Mutating a minibinder against an HTH MarR-type domain-containing protein

The target, an HTH MarR-type domain-containing protein: MPSATPVNDPLITTFGRLVEAYSRLEQWLGSSMESQVGLPHVWFEVLIRLTRSEGEQLMMSSLADQIALTTGGVTRLVDRMQAAGYVERRPCPTDRRVSYVGITAAGHDILEQAAAVHARNLREAFDGFSSQDLAALDAVLDRIREAASGLPRNV

The starting minibinder, 82 residues long: GREEYKKRLEAELKEVERLTPIAQRALEAGFEPAKVYAVSLEVNARFVRKLLENNDDFDLAERSLERGRKAFAEFERKRAAQ

Predicted starting complex, target first:
Amino acid sequence: MPSATPVNDPLITTFGRLVEAYSRLEQWLGSSMESQVGLPHVWFEVLIRLTRSEGEQLMMSSLADQIALTTGGVTRLVDRMQAAGYVERRPCPTDRRVSYVGITAAGHDILEQAAAVHARNLREAFDGFSSQDLAALDAVLDRIREAASGLPRNV
Amino acid sequence: GREEYKKRLEAELKEVERLTPIAQRALEAGFEPAKVYAVSLEVNARFVRKLLENNDDFDLAERSLERGRKAFAEFERKRAAQ
């Protein structure tokens, strides 16, 4: 018998399960990728976003926004990735105060390795689920993503 | 078979490993664009070595070796254009 109190609301429980499922999967997938490829998960996220952007680059400010880091945090991250050879800074032709971060050939190589490992690890993690289960999950998650985009901003 | 495939990939890995110091020496001599290609060669060779040692995904190893060779070819083109 479900409780009628707000703390036991079924939607609170369902959202908690979504958060826990994501957190456990992300932790295992990230540690597996770093062990197998030597790439920290946040670096993988940066490389993916760069490949999906026009010209395979992003403004530093756009990157900071997308990965939820401060300006200083993204600068330190980019410095480390550039030192590793995976990204490079590119000047903006119309504004010298703006710089872009672009993926290098080595960044593409490590991304391909990480993506292959990540896809295999995901198949392992979901081995007990049918293709119908995964399709239904994908459809529901897409609906949630769309609904969240339409939520009003709070003041 | 699989053992023959592995032996071929091991030979190709040795070739990619031979190319890495060429790009590294160009970097040490002041050709800064070589860094990205030296890193690419190194990460591909390291990954392939891991796959072969574990008798893992040989198709992925083959693709990674191809990427290493393409990285060296691009390094050579950039060096020639200097």

The site lay mostly along the target helix running from Ala105 to Arg120, flanked by the stretch around Ala83 and Tyr86 and by another helix at Ser35. It mixed nonpolar surface, such as Ala106 and Ile110, with the polar Gln113 and the charged Asp109, Glu112 and Arg120. The binder met it chiefly with helix 2, from Lys35 to Lys50, supported by Asp56 in a loop and by Leu60 and Arg67 in helix 3.

Every structure and every verdict on binding here came from prediction, and none was measured. Each design was built on and compared with the best one so far, called the parent, and replaced it only by doing better.

1. The first design combined V43W and N44H in binder helix 2. Val43 had rested against target Tyr86 and Ile110, with its backbone hydrogen-bonded to Gln113, while Asn44 had hydrogen-bonded to target Asp109 and Gln113. The pair was predicted to be damaging, and the binder could no longer be placed reliably on the target. Tryptophan may have been too bulky, or histidine a poor substitute for the amide, but the two effects could not be separated.

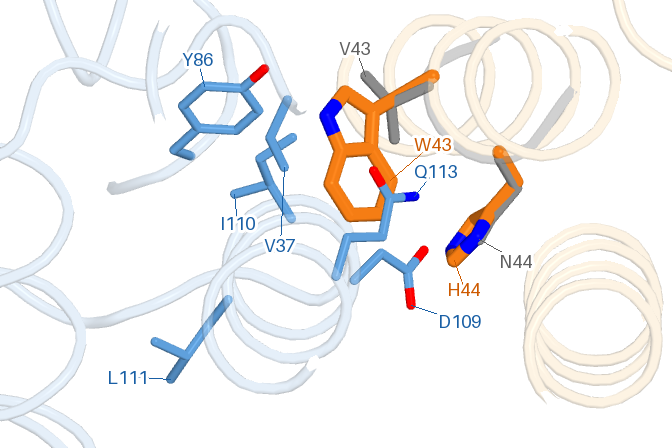
V43W and N44H are overlaid on the parent's pose, with old side chains in gray, new ones in orange, and target residues including Tyr86, Asp109, Ile110 and Gln113 in blue. Only one of the repeated predictions is pictured each time, with dashes for its possible hydrogen bonds; the description keeps to bonds found in a majority of the models.

2. V39R put a long, charged side chain in place of a helix 2 valine that had touched target Tyr86 and Ala106. It was predicted to be tolerated, with no clear gain, so the parent stayed. Arg39 kept both contacts and added a hydrogen bond to the backbone of target Ala84. Its hydrocarbon stem probably stood in for valine, though the extra bond brought no evident benefit in this design.

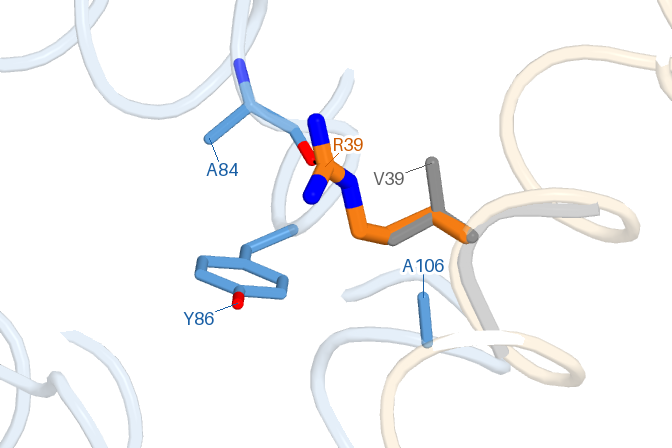
V39R is shown with target Ala84, Tyr86 and Ala106.

3. V36A and F47T shortened two side chains on binder helix 2. Val36 had lain against target Thr104 and Ala105, and Phe47 against target Gln113 and Val117. Together the mutations were predicted to be harmful, and no dependable model of the complex emerged. Both removed nonpolar surface, which plausibly loosened the packing, although neither could be blamed individually from this design.

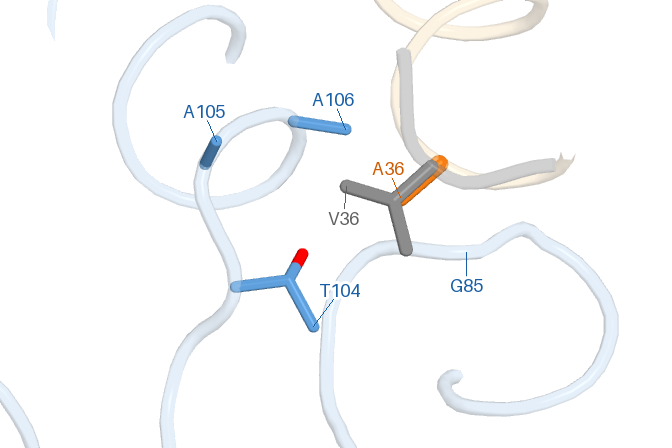
V36A is overlaid on the parent's pose beside target Gly85, Thr104, Ala105 and Ala106.

4. E28D in binder helix 1 was paired with S40I in helix 2. Glu28 had made no lasting contact with the target, whereas Ser40 had touched target Ala106 and hydrogen-bonded to Asp109. The prediction was that this was damaging, with the binding mode left uncertain. S40I was the likelier cause, since isoleucine has no hydroxyl and would set a larger, greasy group beside a carboxylate.

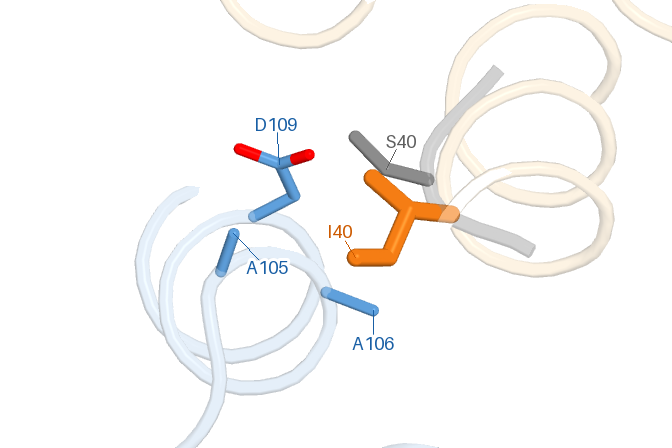
S40I is superimposed on the parent's pose near target Ala105, Ala106 and Asp109.

5. V39L added one carbon to the binder valine that had contacted target Tyr86 and Ala106. This mutation was predicted to be harmful, and it yielded no trustworthy pose. Length alone could not explain that, because the longer arginine had been accepted. Leucine's forked end may have fitted badly where arginine's slim, flexible chain could pass through to a polar partner.

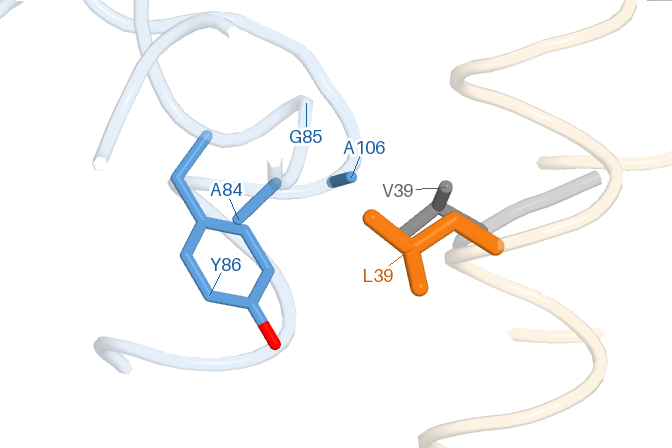
V39L is shown among target Ala84, Gly85, Tyr86 and Ala106.

6. V36F and S40V changed successive turns of binder helix 2. Val36 had met target Thr104 and Ala105, and Ser40 had met target Ala106 while hydrogen-bonding to Asp109. The combination was predicted to be damaging and left the binder without a well-defined position. As in design 4, a branched nonpolar residue had replaced the serine, suggesting a need for its hydroxyl or its small size. Crowding by the new phenyl ring was also possible.

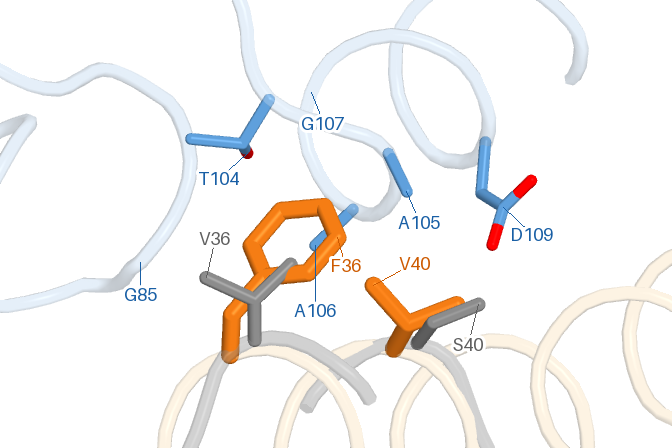
V36F and S40V are overlaid on the parent's pose, with target residues including Thr104, Ala105, Ala106 and Asp109.

7. V43I slightly enlarged the binder valine that had sat against target Tyr86 and Ile110 and bonded through its backbone to Gln113. A harmful effect was predicted, and the model gave no reliable contacts to inspect. Isoleucine shares valine's branching and nonpolar character, so the simplest inference was a lack of room for one more carbon. That would also fit the result with tryptophan in design 1.

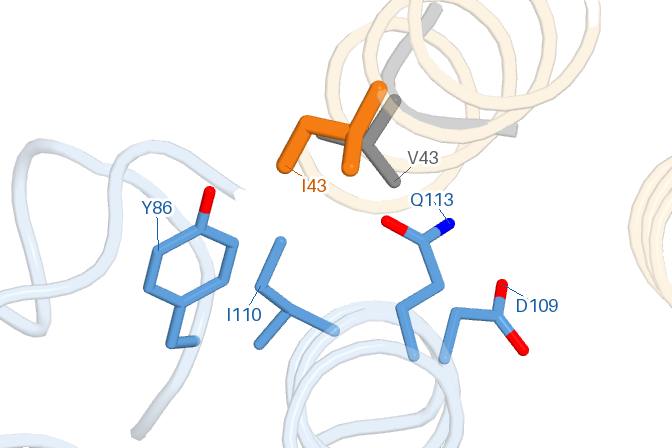
V43I is laid over the parent's pose among target Tyr86, Asp109, Ile110 and Gln113.

8. D56Y and R67E altered two charged binder residues. Asp56, in the loop, had formed a salt bridge with target Arg120. Arg67, in helix 3, had lain against target Asp109 and Glu112 and formed a salt bridge with the former. The double mutation was predicted to be damaging, with no convincing docked arrangement. Tyrosine removed one complementary charge and glutamate would face two other acids, so either or both could have been responsible.

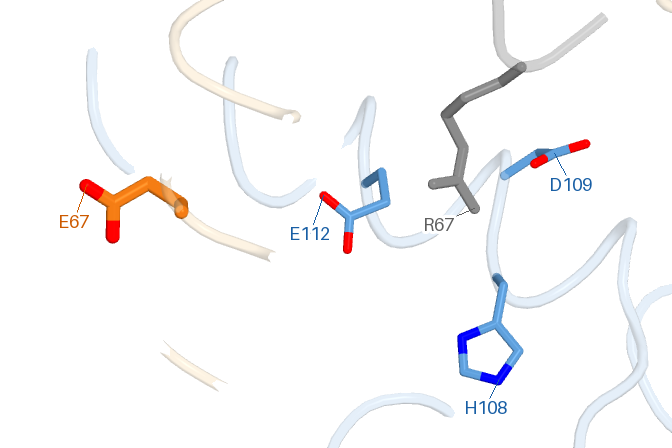
R67E is overlaid on the parent's pose opposite target His108, Asp109 and Glu112.

9. V43N placed a polar amide where the binder's valine had contacted target Tyr86 and Ile110 and made its backbone bond to Gln113. It was predicted to be harmless but no improvement, and was not carried forward. Asn43 still touched Ile110 and now hydrogen-bonded to Tyr86, while the bond to Gln113 was no longer seen. Set beside V43I, this suggested that compactness mattered more here than hydrophobicity, at least when a polar group could find a partner.

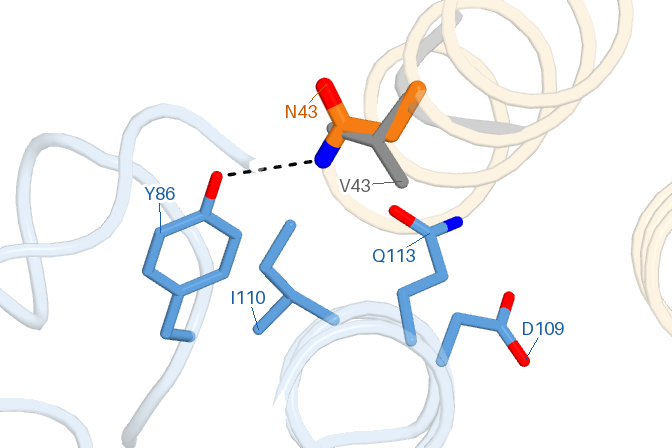
V43N is shown with target Tyr86, Asp109, Ile110 and Gln113.

10. R67H replaced the helix 3 arginine that had reached target Asp109 and Glu112. The substitution was predicted to be harmful, and the binder's placement became uncertain. Histidine is shorter than arginine and mostly uncharged at neutral pH, so it probably could not maintain the salt bridge to Asp109.

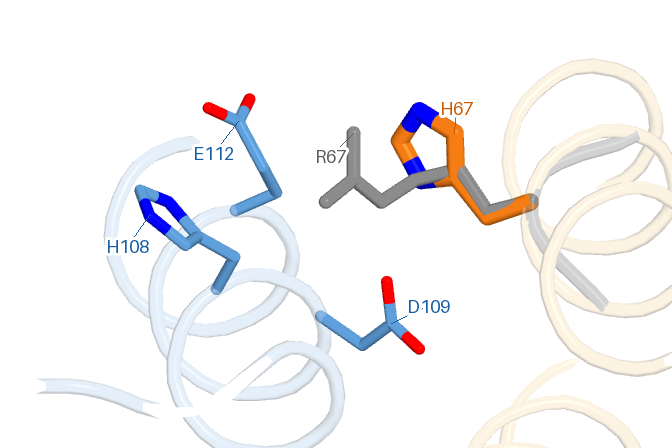
R67H is superimposed on the parent's pose near target His108, Asp109 and Glu112.

11. R67K exchanged the same binder arginine, the neighbor of target Asp109 and Glu112, for another basic residue. It was predicted to be damaging, and no credible complex was obtained. Positive charge alone was apparently insufficient. Arginine's flat guanidinium group reaches farther than lysine's amine and can offer a carboxylate two hydrogen bonds at once, which may be what this acidic patch required.

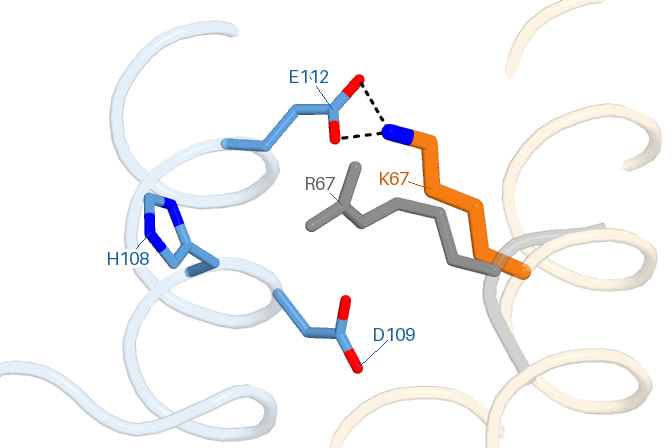
R67K is shown beside target His108, Asp109 and Glu112.

12. V36I added one carbon to the helix 2 valine that had rested on target Thr104 and Ala105. The mutation was predicted to be advantageous, and this design became the parent. Ile36 touched the same two residues, so the gain may have come from filling the space against them more fully. The identical substitution had been unfavorable at binder position 43, showing how much a conservative change depends on its surroundings.

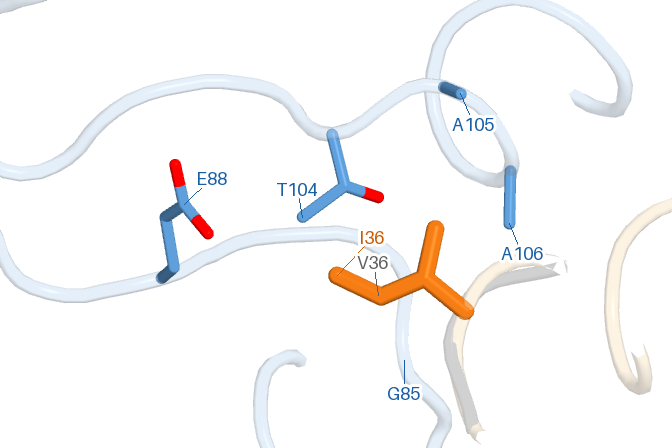
V36I is shown with target Gly85, Glu88, Thr104, Ala105 and Ala106.

13. On the parent now carrying Ile36, R67Q substituted a neutral amide for the arginine that had paired with target Asp109 and touched Glu112. This was predicted to be severely damaging, with no dependable pose. Glutamine can donate hydrogen bonds but lacks arginine's charge and reach. Together with the histidine and lysine results, this pointed to a need for the guanidinium group itself.

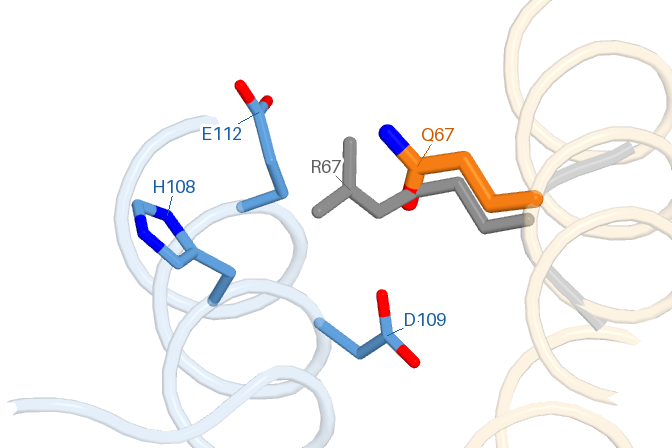
R67Q is overlaid on the parent's pose beside target His108, Asp109 and Glu112.

14. F47T, this time alone, replaced the helix 2 phenylalanine that had covered target Gln113 and Val117. The effect was predicted to be very harmful, and the model could not settle on a binding mode. A small threonine presumably could not span the surface that the ring had covered. F47T might therefore have sufficed to explain design 3, leaving the effect of V36A unknown.

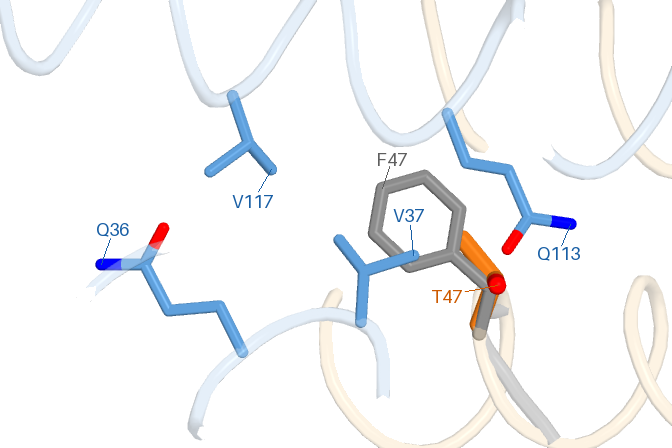
F47T is laid over the parent's pose among target Gln36, Val37, Gln113 and Val117.

15. L19M in binder helix 1 came with E32K in helix 2, at positions where neither original residue had consistently touched the target. The pair was predicted to be tolerated, performing much like the parent, which was retained. The new residues made no persistent target contact either, which probably explained why even a charge reversal mattered so little.

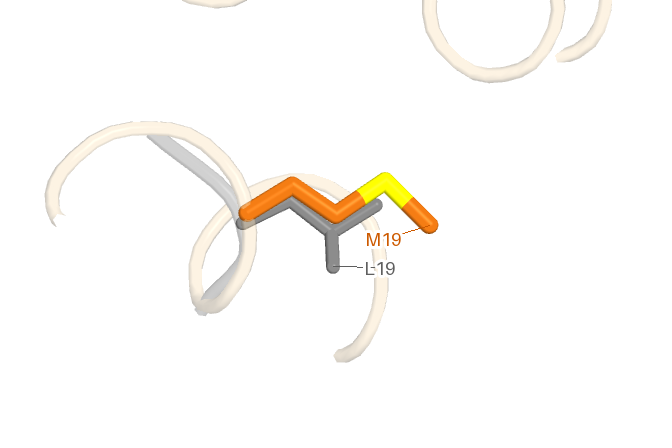
L19M is shown with no target residue near enough to be drawn.

16. K50H changed a helix 2 lysine that had hydrogen-bonded to the backbone of target Ser35. It was predicted to be highly damaging and left the complex poorly defined. Lysine's long, flexible chain can deliver a charged donor to a backbone carbonyl, and the shorter, stiffer histidine probably could not do the same.

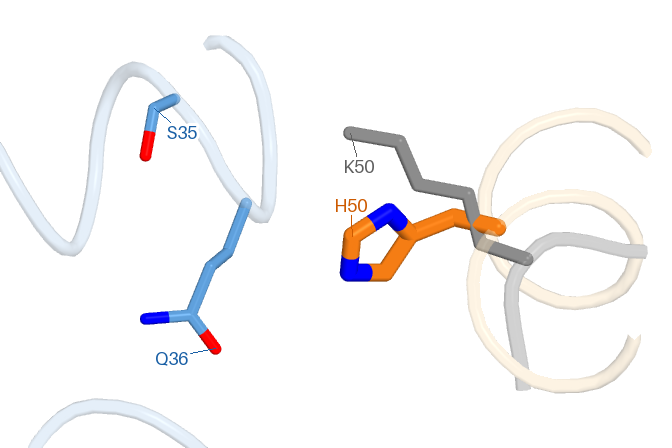
K50H is shown with target Ser35 and Gln36.

17. K7R in binder helix 1 was combined with Y37P in helix 2. Neither Lys7 nor Tyr37 had been in regular contact with the target. The combination was predicted to be helpful, and both mutations passed into the new parent. Neither new residue engaged the target, but binder Ile36 gained a contact with target Ala106, and binder Lys35 lost its hydrogen bond to the backbone of target Ala83. These shifts did not clearly explain the gain. Proline usually disturbs a helix and might have adjusted the early part of helix 2, but neither mutation was tested alone.

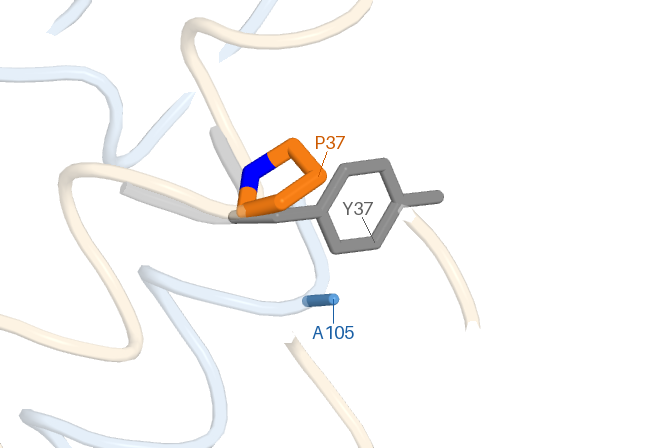
Y37P is shown near target Ala105.

18. V39R was made again, now on the parent carrying Arg7, Ile36 and Pro37, in which Val39 still lay against target Tyr86 and Ala106. Here it was predicted to be advantageous, and it was carried forward. Arg39 kept those contacts, touched target Ala84 and hydrogen-bonded to its backbone. Elsewhere, binder Arg63 gained a salt bridge to target Glu112, while binder Ile36 lost contact with target Gly85, Ala105 and Ala106. The Ala84 bond had also appeared in design 2 without benefit, so the intervening mutations may have let the binder seat itself differently around the arginine.

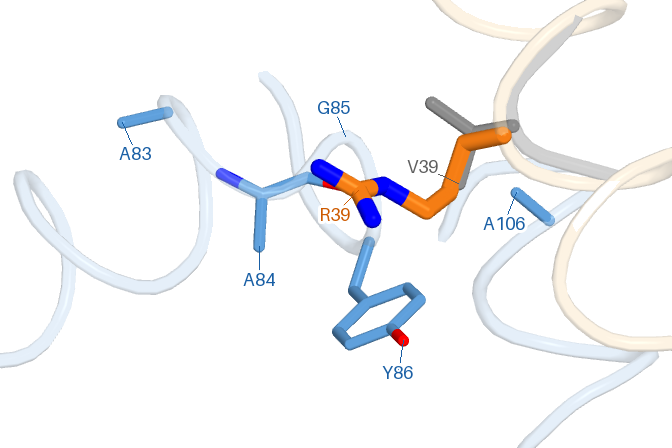
V39R is shown among target Ala83, Ala84, Gly85, Tyr86 and Ala106.

19. F47Y added a hydroxyl to the binder ring that, in this parent, rested on target Gln113. The mutation was predicted to be strongly harmful and was not kept. Tyr47 still lay against Gln113, so the contacts did not account for the loss. One possibility was that the hydroxyl sat near nonpolar target residues with no hydrogen-bonding partner.

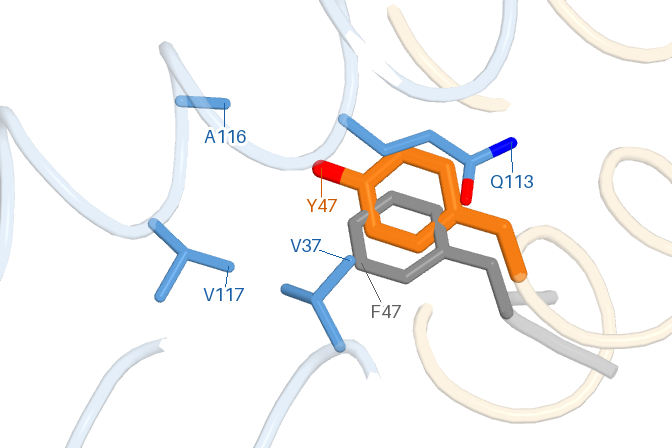
F47Y is shown with target Val37, Gln113, Ala116 and Val117.

The best design overall was design 18, which carried K7R, V36I, Y37P and V39R. It was predicted to be far better than the starting binder, and its interface was modelled with confidence.

Its sequence: GREEYKRRLEAELKEVERLTPIAQRALEAGFEPAKIPARSLEVNARFVRKLLENNDDFDLAERSLERGRKAFAEFERKRAAQ

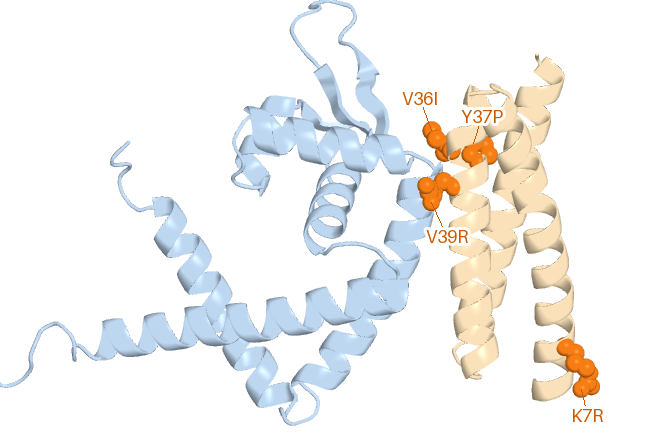
The whole final complex is shown with the target in pale blue, the binder in pale orange, and the side chains that differ from the start as orange spheres.

Against this target, the predictions favored a closely fitted face on binder helix 2. Position 36 did better with isoleucine than valine, next to target Thr104. Position 39 accepted valine or arginine against target Tyr86 and Ala106, and arginine, which reached the Ala84 backbone, pulled ahead once Arg7, Ile36 and Pro37 were present. Position 43 called for a compact residue, valine or asparagine, against target Tyr86 and Ile110, and position 47 for phenylalanine over target Gln113. The best design also kept Ser40 and Asn44 as hydrogen-bonding partners for target Asp109, although these were only ever changed alongside other residues.

Around that face, the predictions favored long basic side chains on the binder: lysine at position 50, reaching the target backbone at Ser35 or Gln36, and specifically arginine at position 67, facing target Asp109 and Glu112. Salt bridges from binder Arg63 to target Glu112 and from binder Asp56 to target Arg120 completed the modelled interface, though their separate worth was untested. Arg7 and Pro37 were favored as a pair, without steady contacts of their own.

The changes to avoid, by these predictions, were extra bulk at binder position 43, leucine at 39, threonine or tyrosine at 47, histidine at 50, any of the tested replacements for Arg67 and, less certainly, branched nonpolar residues at 40. Several of these were close chemical relatives of the original residue, so the predictions favored matching each side chain's shape and reach to its place on the target, as well as its charge or polarity.